# Mutating a nanobody against glutamyl-tRNA amidotransferase

The target is glutamyl-tRNA amidotransferase from unclassified Chloroflexota, possibly a single domain: MRAHEELRRDTLRFVLAAIRNEEKARLGAAVDKLNAEGKDEPARQAWLAEHRPGELDDAAVQEVLTKQAKMRRDSIEAFRKAERTALVQKEERELAVISGYLPEQLDEAKVREIAARVIRETGAKGPQDTKVVMPRVIAETKGRADGKIVSGVVSALLREQTS

The starting nanobody, numbered sequentially along its chain: QVQLVESGGGLVQAGGSLRLSCAASESISSFISMGWFRQAPGPEREFVATIFIVGDITYYRNSVKGRFTISRDNAKNTVYLQMNNMKPEDTAVYYCAALRSFLRRSPGNVDYWGQGTQVTVSS

Predicted starting complex, target first:
């Protein structure tokens, strides 16, 4: 009970820190660009006051959360390959916390259902039809599935069409 | 059932100050953020300010930055909005909002609303 509350709190603090770091990075990049353009200090300050590059809107905040989730999925894959079970379990618990703040995520079975439907609708017959199938599946899973999962599922299903 | 109760609204002269309070019926630690929206005649509710409960990071609508300050008191389960140097354009019904998400600007992401309190700034 207490350990789960601490993991949740620490995970949320890491997410908030990631949002803050993105804000700082965007501000820093804007300052660097203005310096490279040779703007004097008053012109830089006026531009920064007007454009406020370090203030993330909701879309940008959601992108940070999506990135945080992806990092944990990538870590899980790497730790599984290295047989680091305790690290896998820790990353899985953190991912579960972060995922609660994102749109419902599609598992591989749901991605497969979408890809199969798109293959039927397009009349795709094999891997040569990837250019037709992949963009639609990506569009229908955007923000809800890992790109590696989507790519792998589409490729596998298209290979099955040729057997 | 989360309840949010605003207080502190009223009439103020331009340049004056008001402090709004929002008391929550449960621990504010259960939320990711709390904040304030406002609605004047016409458009939908607009974002004013938010505070992230975990880290005390604050965000403001551009037109109120430097004049308004959001803060919290966990012991009282209360969030405050200190409004200084008020302008007629700040006249609105102010709503307390609580969120279980990290999103802070869209009213569609608000999980719980207060009843609203009228703030009127006369010239």
């Amino acid at each position: 009970m207490r350990a789960h509350e601490e993991l949740r709190r620490d995970t949320l603090r890491f997410v908030l820190a990631a949002i803050r770091n993105e804000e700082k990075a965007r501000l820093g990049a804007a300052v660097d660009k203005l310096n490279a353009e040779g703007k004097d200090e008053p012109a830089r300050q006026a531009w920064l006051a007007e454009h406020r590059p370090g203030e993330l809107d909701d879309a940008a905040v959601q992108e940070v959360l999506t990135k945080q989730a992806k990092m944990r999925r990538d870590s899980i894959e790497a730790f599984r390959k290295a047989e680091r079970t305790a690290l896998v379990q820790k990353e899985e618990r953190e991912l579960a916390v972060i995922s609660g703040y994102l749109p419902e995520q599609l598992d591989e079975a749901k991605v497969r259902e979408i890809a199969a439907r798109v293959i039927r609708e397009t009349g795709a017959k094999g891997p040569q039809d990837t250019k037709v199938v992949m963009p639609r599946v990506i569009a229908e899973t955007k923000g809800r599935a890992d790109g590696k999962i989507v790519s792998g599922v589409v490729s596998a299903l298209l290979r099955e069409q040729t057997s | 059932q989360v309840q949010l109760v605003e207080s502190g609204g009223g009439l103020v002269q331009a340049g004056g100050s008001l402090r709004l309070s929002c008391a929550a019926s449960e621990s504010i630690s259960s939320f990711i953020s709390m904040g304030w929206f406002r609605q004047a005649p016409g458009p939908e509710r607009e974002f004013v300010a938010t505070i992230f409960i975990v880290g005390d990071i604050t965000y403001y609508r551009n037109s109120v930055k430097g004049r308004f300050t959001i803060s919290r008191d966990n012991a009282k389960n209360t969030v405050y909005l200190q409004m200084n140097n008020m302008k007629p354009e700040d006249t609105a019904v102010y709503y307390c909002a609580a969120l279980r998400s990290f999103l802070r600007r869209s009213p569609g992401n608000v999980d719980y609303w207060g009843q609203g309190t009228q703030v009127t700034v006369s010239s």

All structures and binding outcomes here are computed predictions, not experimental measurements.

## S101->P

What does S101->P do to binding?

Predicted binding falls sharply, so the starting design remains the template, the best design so far. The binder's S101, in CDR3, only grazes target Y101, and the mutant cannot be placed reliably. Proline restricts the backbone and may distort the loop.

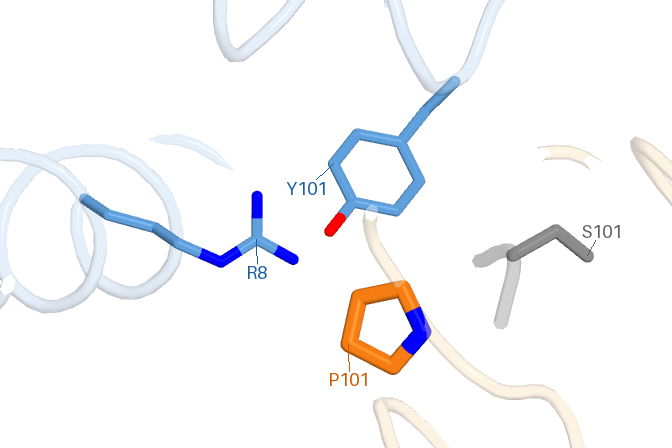
S101->P near target R8 and Y101, with the mutant overlaid on the template's pose, the old side chain gray, the new one orange and target residues blue. Throughout, dashed lines are the polar contacts of just the one model drawn; some don't hold up in repeat predictions, and the text doesn't count them.

## S106->R + D111->N

What verdict does S106->R + D111->N earn?

A favourable one: predicted binding rises, and this becomes the template. In CDR3, a backbone hydrogen bond from S106 to target D58 gives way to an arginine salt bridge. Position 111 has no steady contact before or after. Both mutations make the binder more positive, which may suit this acidic patch, but neither is tested alone.

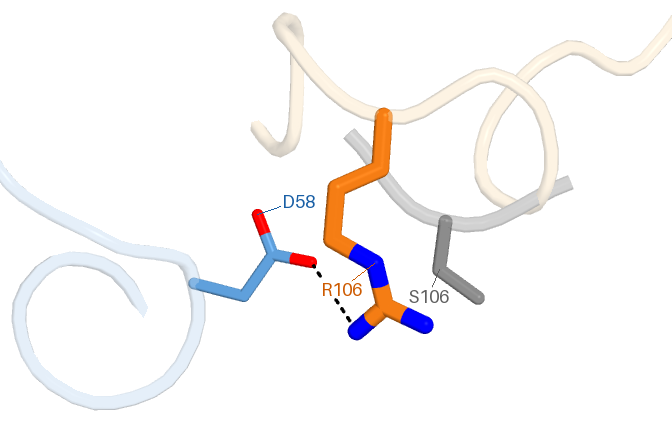
S106->R beside target D58.

## I32->L + G55->A

Is it fair to claim that I32->L + G55->A improves on the template?

Yes, it is predicted to bind better, and both mutations are kept. Leucine in CDR1 retains isoleucine's contacts with target L12 and Y101. In CDR2, G55 only brushes target R13, whereas A55 hydrogen-bonds to it through the backbone. Binder V54 and I57 gain contacts with target R9 and R13, while Y59 loses target E23. CDR2 may sit better against the helix, though either mutation could be responsible.

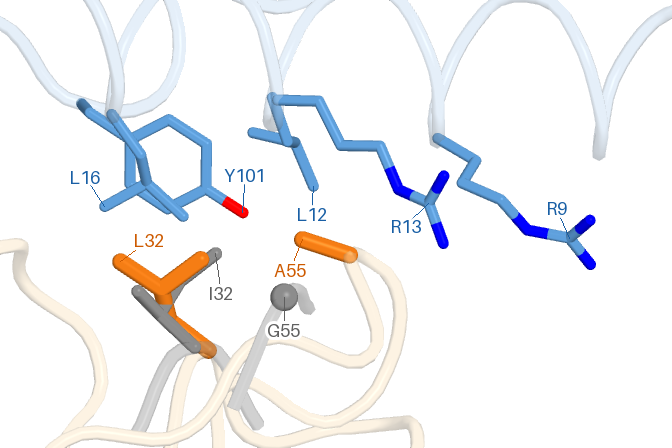
I32->L + G55->A with target R9, L12, R13, L16 and Y101.

## F52->L + N109->Y

Does F52->L + N109->Y reduce affinity?

Yes, predicted affinity drops steeply. In the template, F52 in CDR2 rests against target L16, and N109 in CDR3 hydrogen-bonds to target D58. The mutant has no dependable pose. Leucine may cover L16 less well than the ring does, but the tyrosine could share the blame.

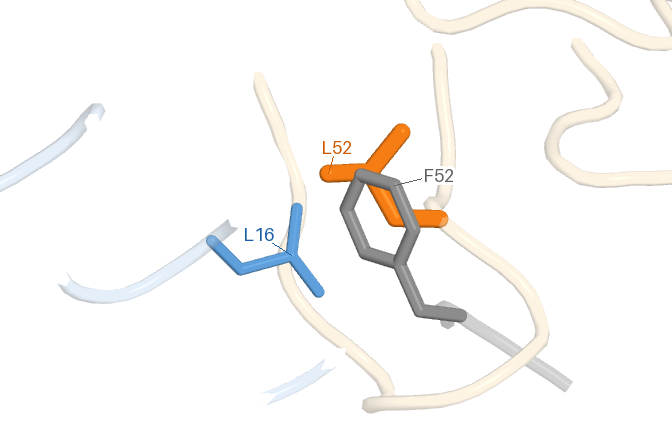
F52->L beside target L16.

## L32->T

Is the L32->T mutant predicted to be the better binder?

No, it is comparable, and the template stays. The smaller, more polar threonine keeps target Y101 but loses L12. CDR2 may compensate, as binder A55 reaches L12 and the backbone of binder D56 hydrogen-bonds to target R13.

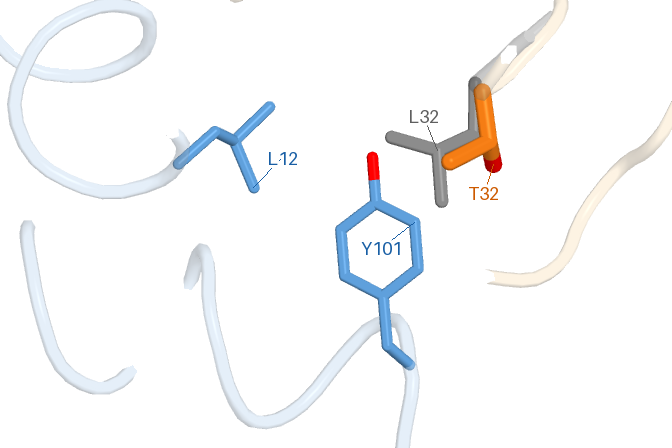
L32->T with target L12 and Y101.

## Y59->W + N109->Y

Where does Y59->W + N109->Y stand relative to the template?

Behind it in predicted binding. In CDR2, Y59 leans on target R20, whereas tryptophan meets L16. Y109 touches target D58 without asparagine's hydrogen bond, and binder L103 loses target V61. The added bulk may unsettle the neighbouring packing.

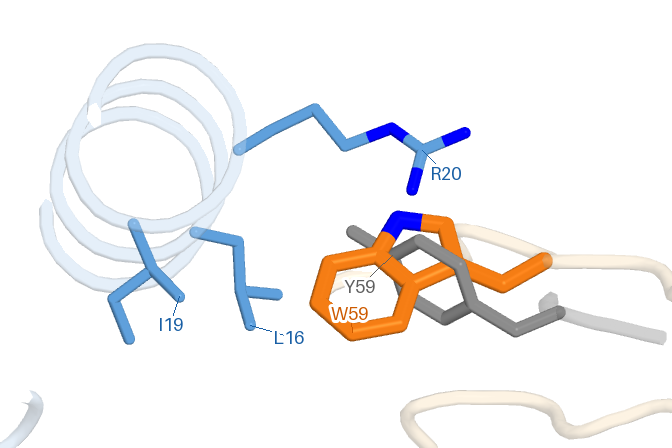
Y59->W with target L16, I19 and R20.

## Y59->Q + N109->V

What is the effect of Y59->Q + N109->V on binding?

Predicted binding is about unaltered, and the template stays. Q59 gives up target R20, and V109 trades the hydrogen bond to target D58 for a glancing touch. Neither original contact seems essential, which supports bulk as the previous mutant's problem.

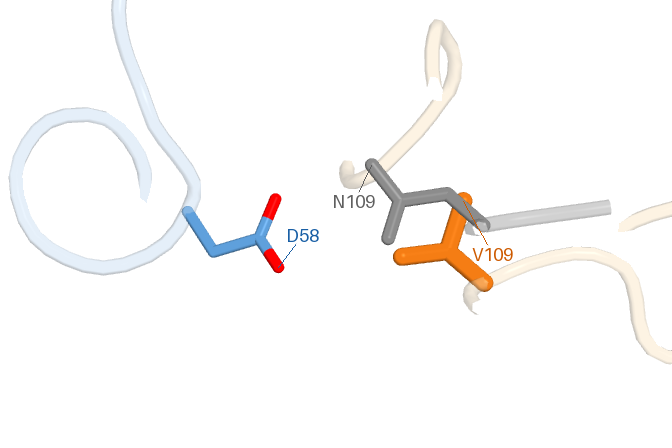
N109->V beside target D58.

## Y59->R + F102->V

How would you judge Y59->R + F102->V?

Very unfavourably: predicted binding goes far down. F102 in CDR3 fills a hydrophobic pocket formed by target L12, V15, L16, I19, L65 and Y101. The short valine touches only target V61. Meanwhile, R59 puts a positive charge near target R20. Lost packing and repulsion could both contribute.

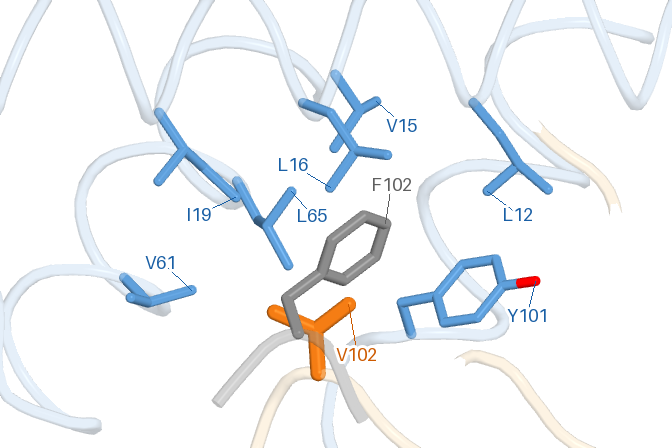
F102->V with target L12, V15, L16, I19, V61, L65 and Y101.

## F102->H + N109->Q

Would you agree that F102->H + N109->Q beats the template?

No, it is predicted to bind far worse, and its pose is uncertain. Glutamine lengthens the side chain that bonded to target D58, but that bond already appears dispensable. The likelier cause is histidine, whose smaller, polar ring is a poor match for the greasy pocket.

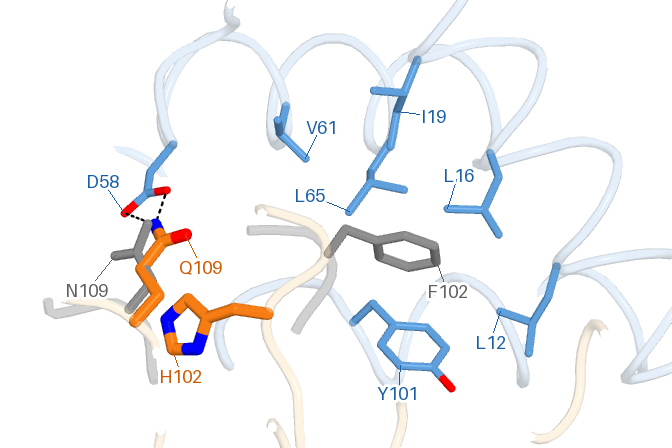
F102->H + N109->Q with target L12, L16, I19, D58, V61, L65 and Y101.

## A55->S + F102->I

Does A55->S + F102->I cost affinity?

Yes, the predicted loss is large, and no trustworthy pose emerges. Serine adds a hydroxyl where the binder's backbone bonded to target R13. Isoleucine is hydrophobic, but its branched shape may fill the pocket poorly. Their effects cannot be separated.

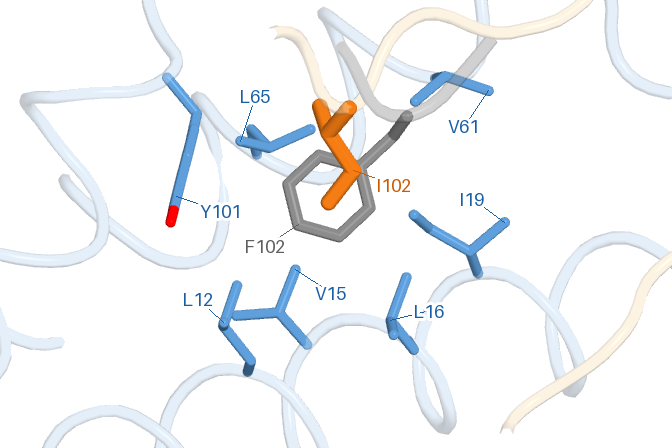
F102->I with target L12, V15, L16, I19, V61, L65 and Y101.

## F102->L

Does F102->L come out as the better binder?

No, it is predicted to be far worse. Leucine still reaches target L16, I19, L65 and Y101, but misses L12 and V15. This mutation isolates position 102 and suggests that hydrophobicity is not enough: the pocket seems to need phenylalanine's size and flat shape.

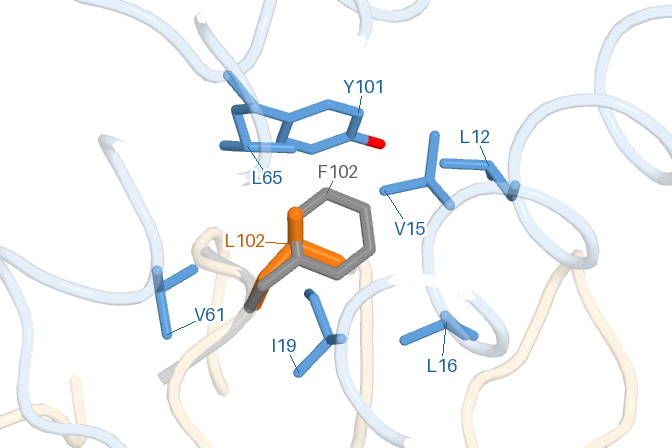
F102->L with target L12, V15, L16, I19, V61, L65 and Y101.

## A55->G + L103->D

How does A55->G + L103->D compare with the template?

It is predicted to fall far behind. G55 loses the backbone bond to target R13. In CDR3, L103 lies against target D58 and V61, and aspartate replaces that packing with a negative charge near D58. The binder shifts, and its L32 loses target L12. Repulsion is a plausible cause, though the glycine may add to it.

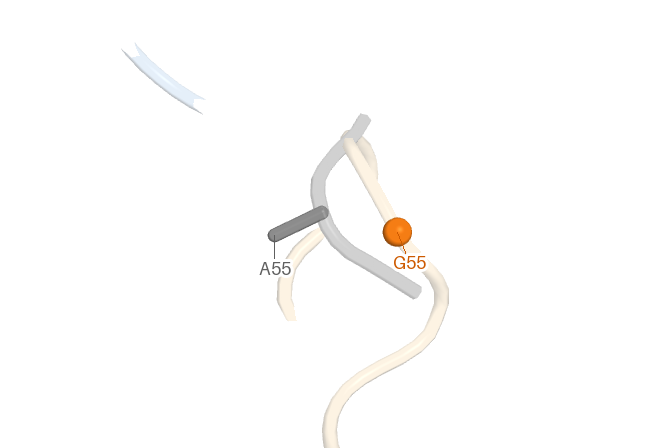
A55->G, with the old binder overlaid on the new pose and no target residue close enough to draw.

## A55->Y

What happens to binding with A55->Y?

Predicted binding is greatly reduced. Tyrosine spreads across target R9, L12, R13 and L16, but the backbone bond to R13 disappears. Binder L32 and V54 also lose target L12, and I57 loses R13. The ring appears to gain its contacts by displacing its neighbours.

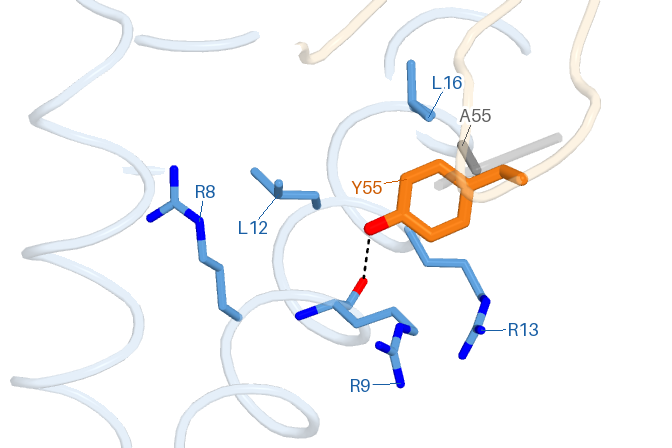
A55->Y with target R8, R9, L12, R13 and L16, the old binder overlaid on the new pose.

## D56->G + R106->T

What is the verdict on D56->G + R106->T?

Unfavourable, as predicted binding declines. Glycine in CDR2 removes only a faint contact with target R13. T106 hydrogen-bonds to target D58, but gives up arginine's salt bridge there and its contact with D57, and the pose shifts. This fits a preference for positive charge at 106, although glycine could also loosen CDR2.

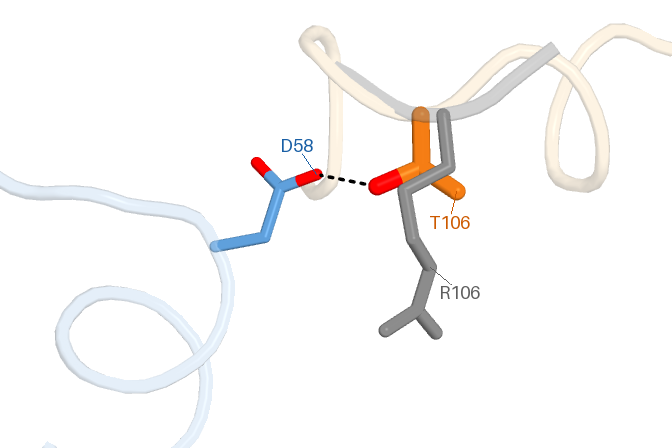
R106->T beside target D58, with the old binder overlaid on the new pose.

## R105->A

Would you accept the claim that R105->A outdoes the template?

Yes, it is predicted to bind better and becomes the template. R105 in CDR3 lies against target E55 without a salt bridge. Alanine makes no steady contact, and binder R104 takes over at E55. Thinning a run of arginines may ease crowding or repulsion, but the contacts alone do not explain the gain.

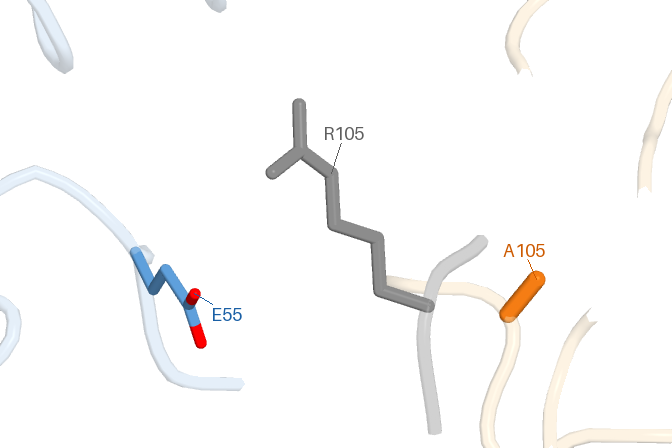
R105->A beside target E55.

## L32->Y

Does L32->Y weaken affinity?

Yes, predicted affinity falls greatly. Tyrosine keeps target Y101 and loses L12. Threonine loses the same contact at no evident cost, so the ring's bulk is the likelier problem.

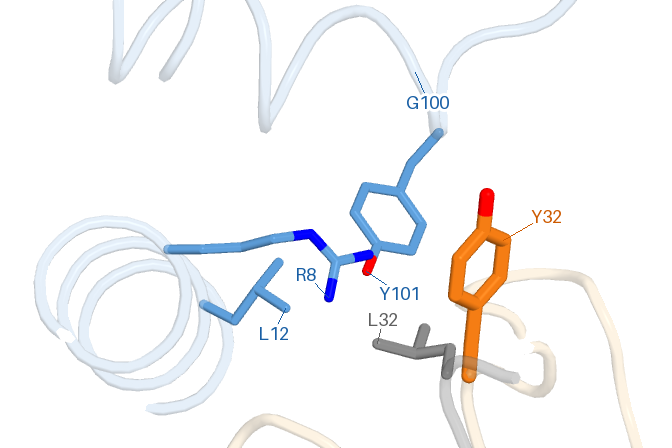
L32->Y with target R8, L12, G100 and Y101.

## The resulting design

Which design is best overall?

It carries I32->L + G55->A + R105->A + S106->R + D111->N and is predicted to bind far better than the starting nanobody, with a confidently modelled interface.

Its sequence is: QVQLVESGGGLVQAGGSLRLSCAASESISSFLSMGWFRQAPGPEREFVATIFIVADITYYRNSVKGRFTISRDNAKNTVYLQMNNMKPEDTAVYYCAALRSFLRARPGNVNYWGQGTQVTVSS

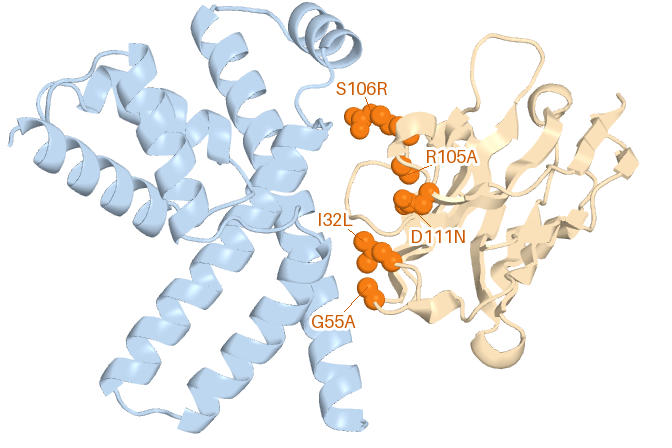
The final complex, with the target pale blue, the binder pale orange and side chains that differ from the start as orange spheres.

## What this target wants from a binder

What do the predictions favour?

Above all, they favour phenylalanine at binder position 102, in the pocket between target L12, V15, L16, I19, L65 and Y101. Around it, binder L32 covers target L12 and Y101, F52 covers L16, and L103 meets D58 and V61. Along the target helix carrying R13, a small A55 allows a backbone hydrogen bond and leaves room for binder V54 and I57.

At the acidic edge, they favour binder R104 paired with target E23 and R106 with target D58, with alanine preferred to arginine at 105. Binder positions 59 and 109 tolerate glutamine and valine together.

They argue against smaller or polar replacements for F102, tyrosine at 32 or 55, and proline at binder position 101. Less certainly, since these changes come in pairs, they also discourage leucine at 52, large rings at 59 and 109 together, and like charges facing target R20 or D58.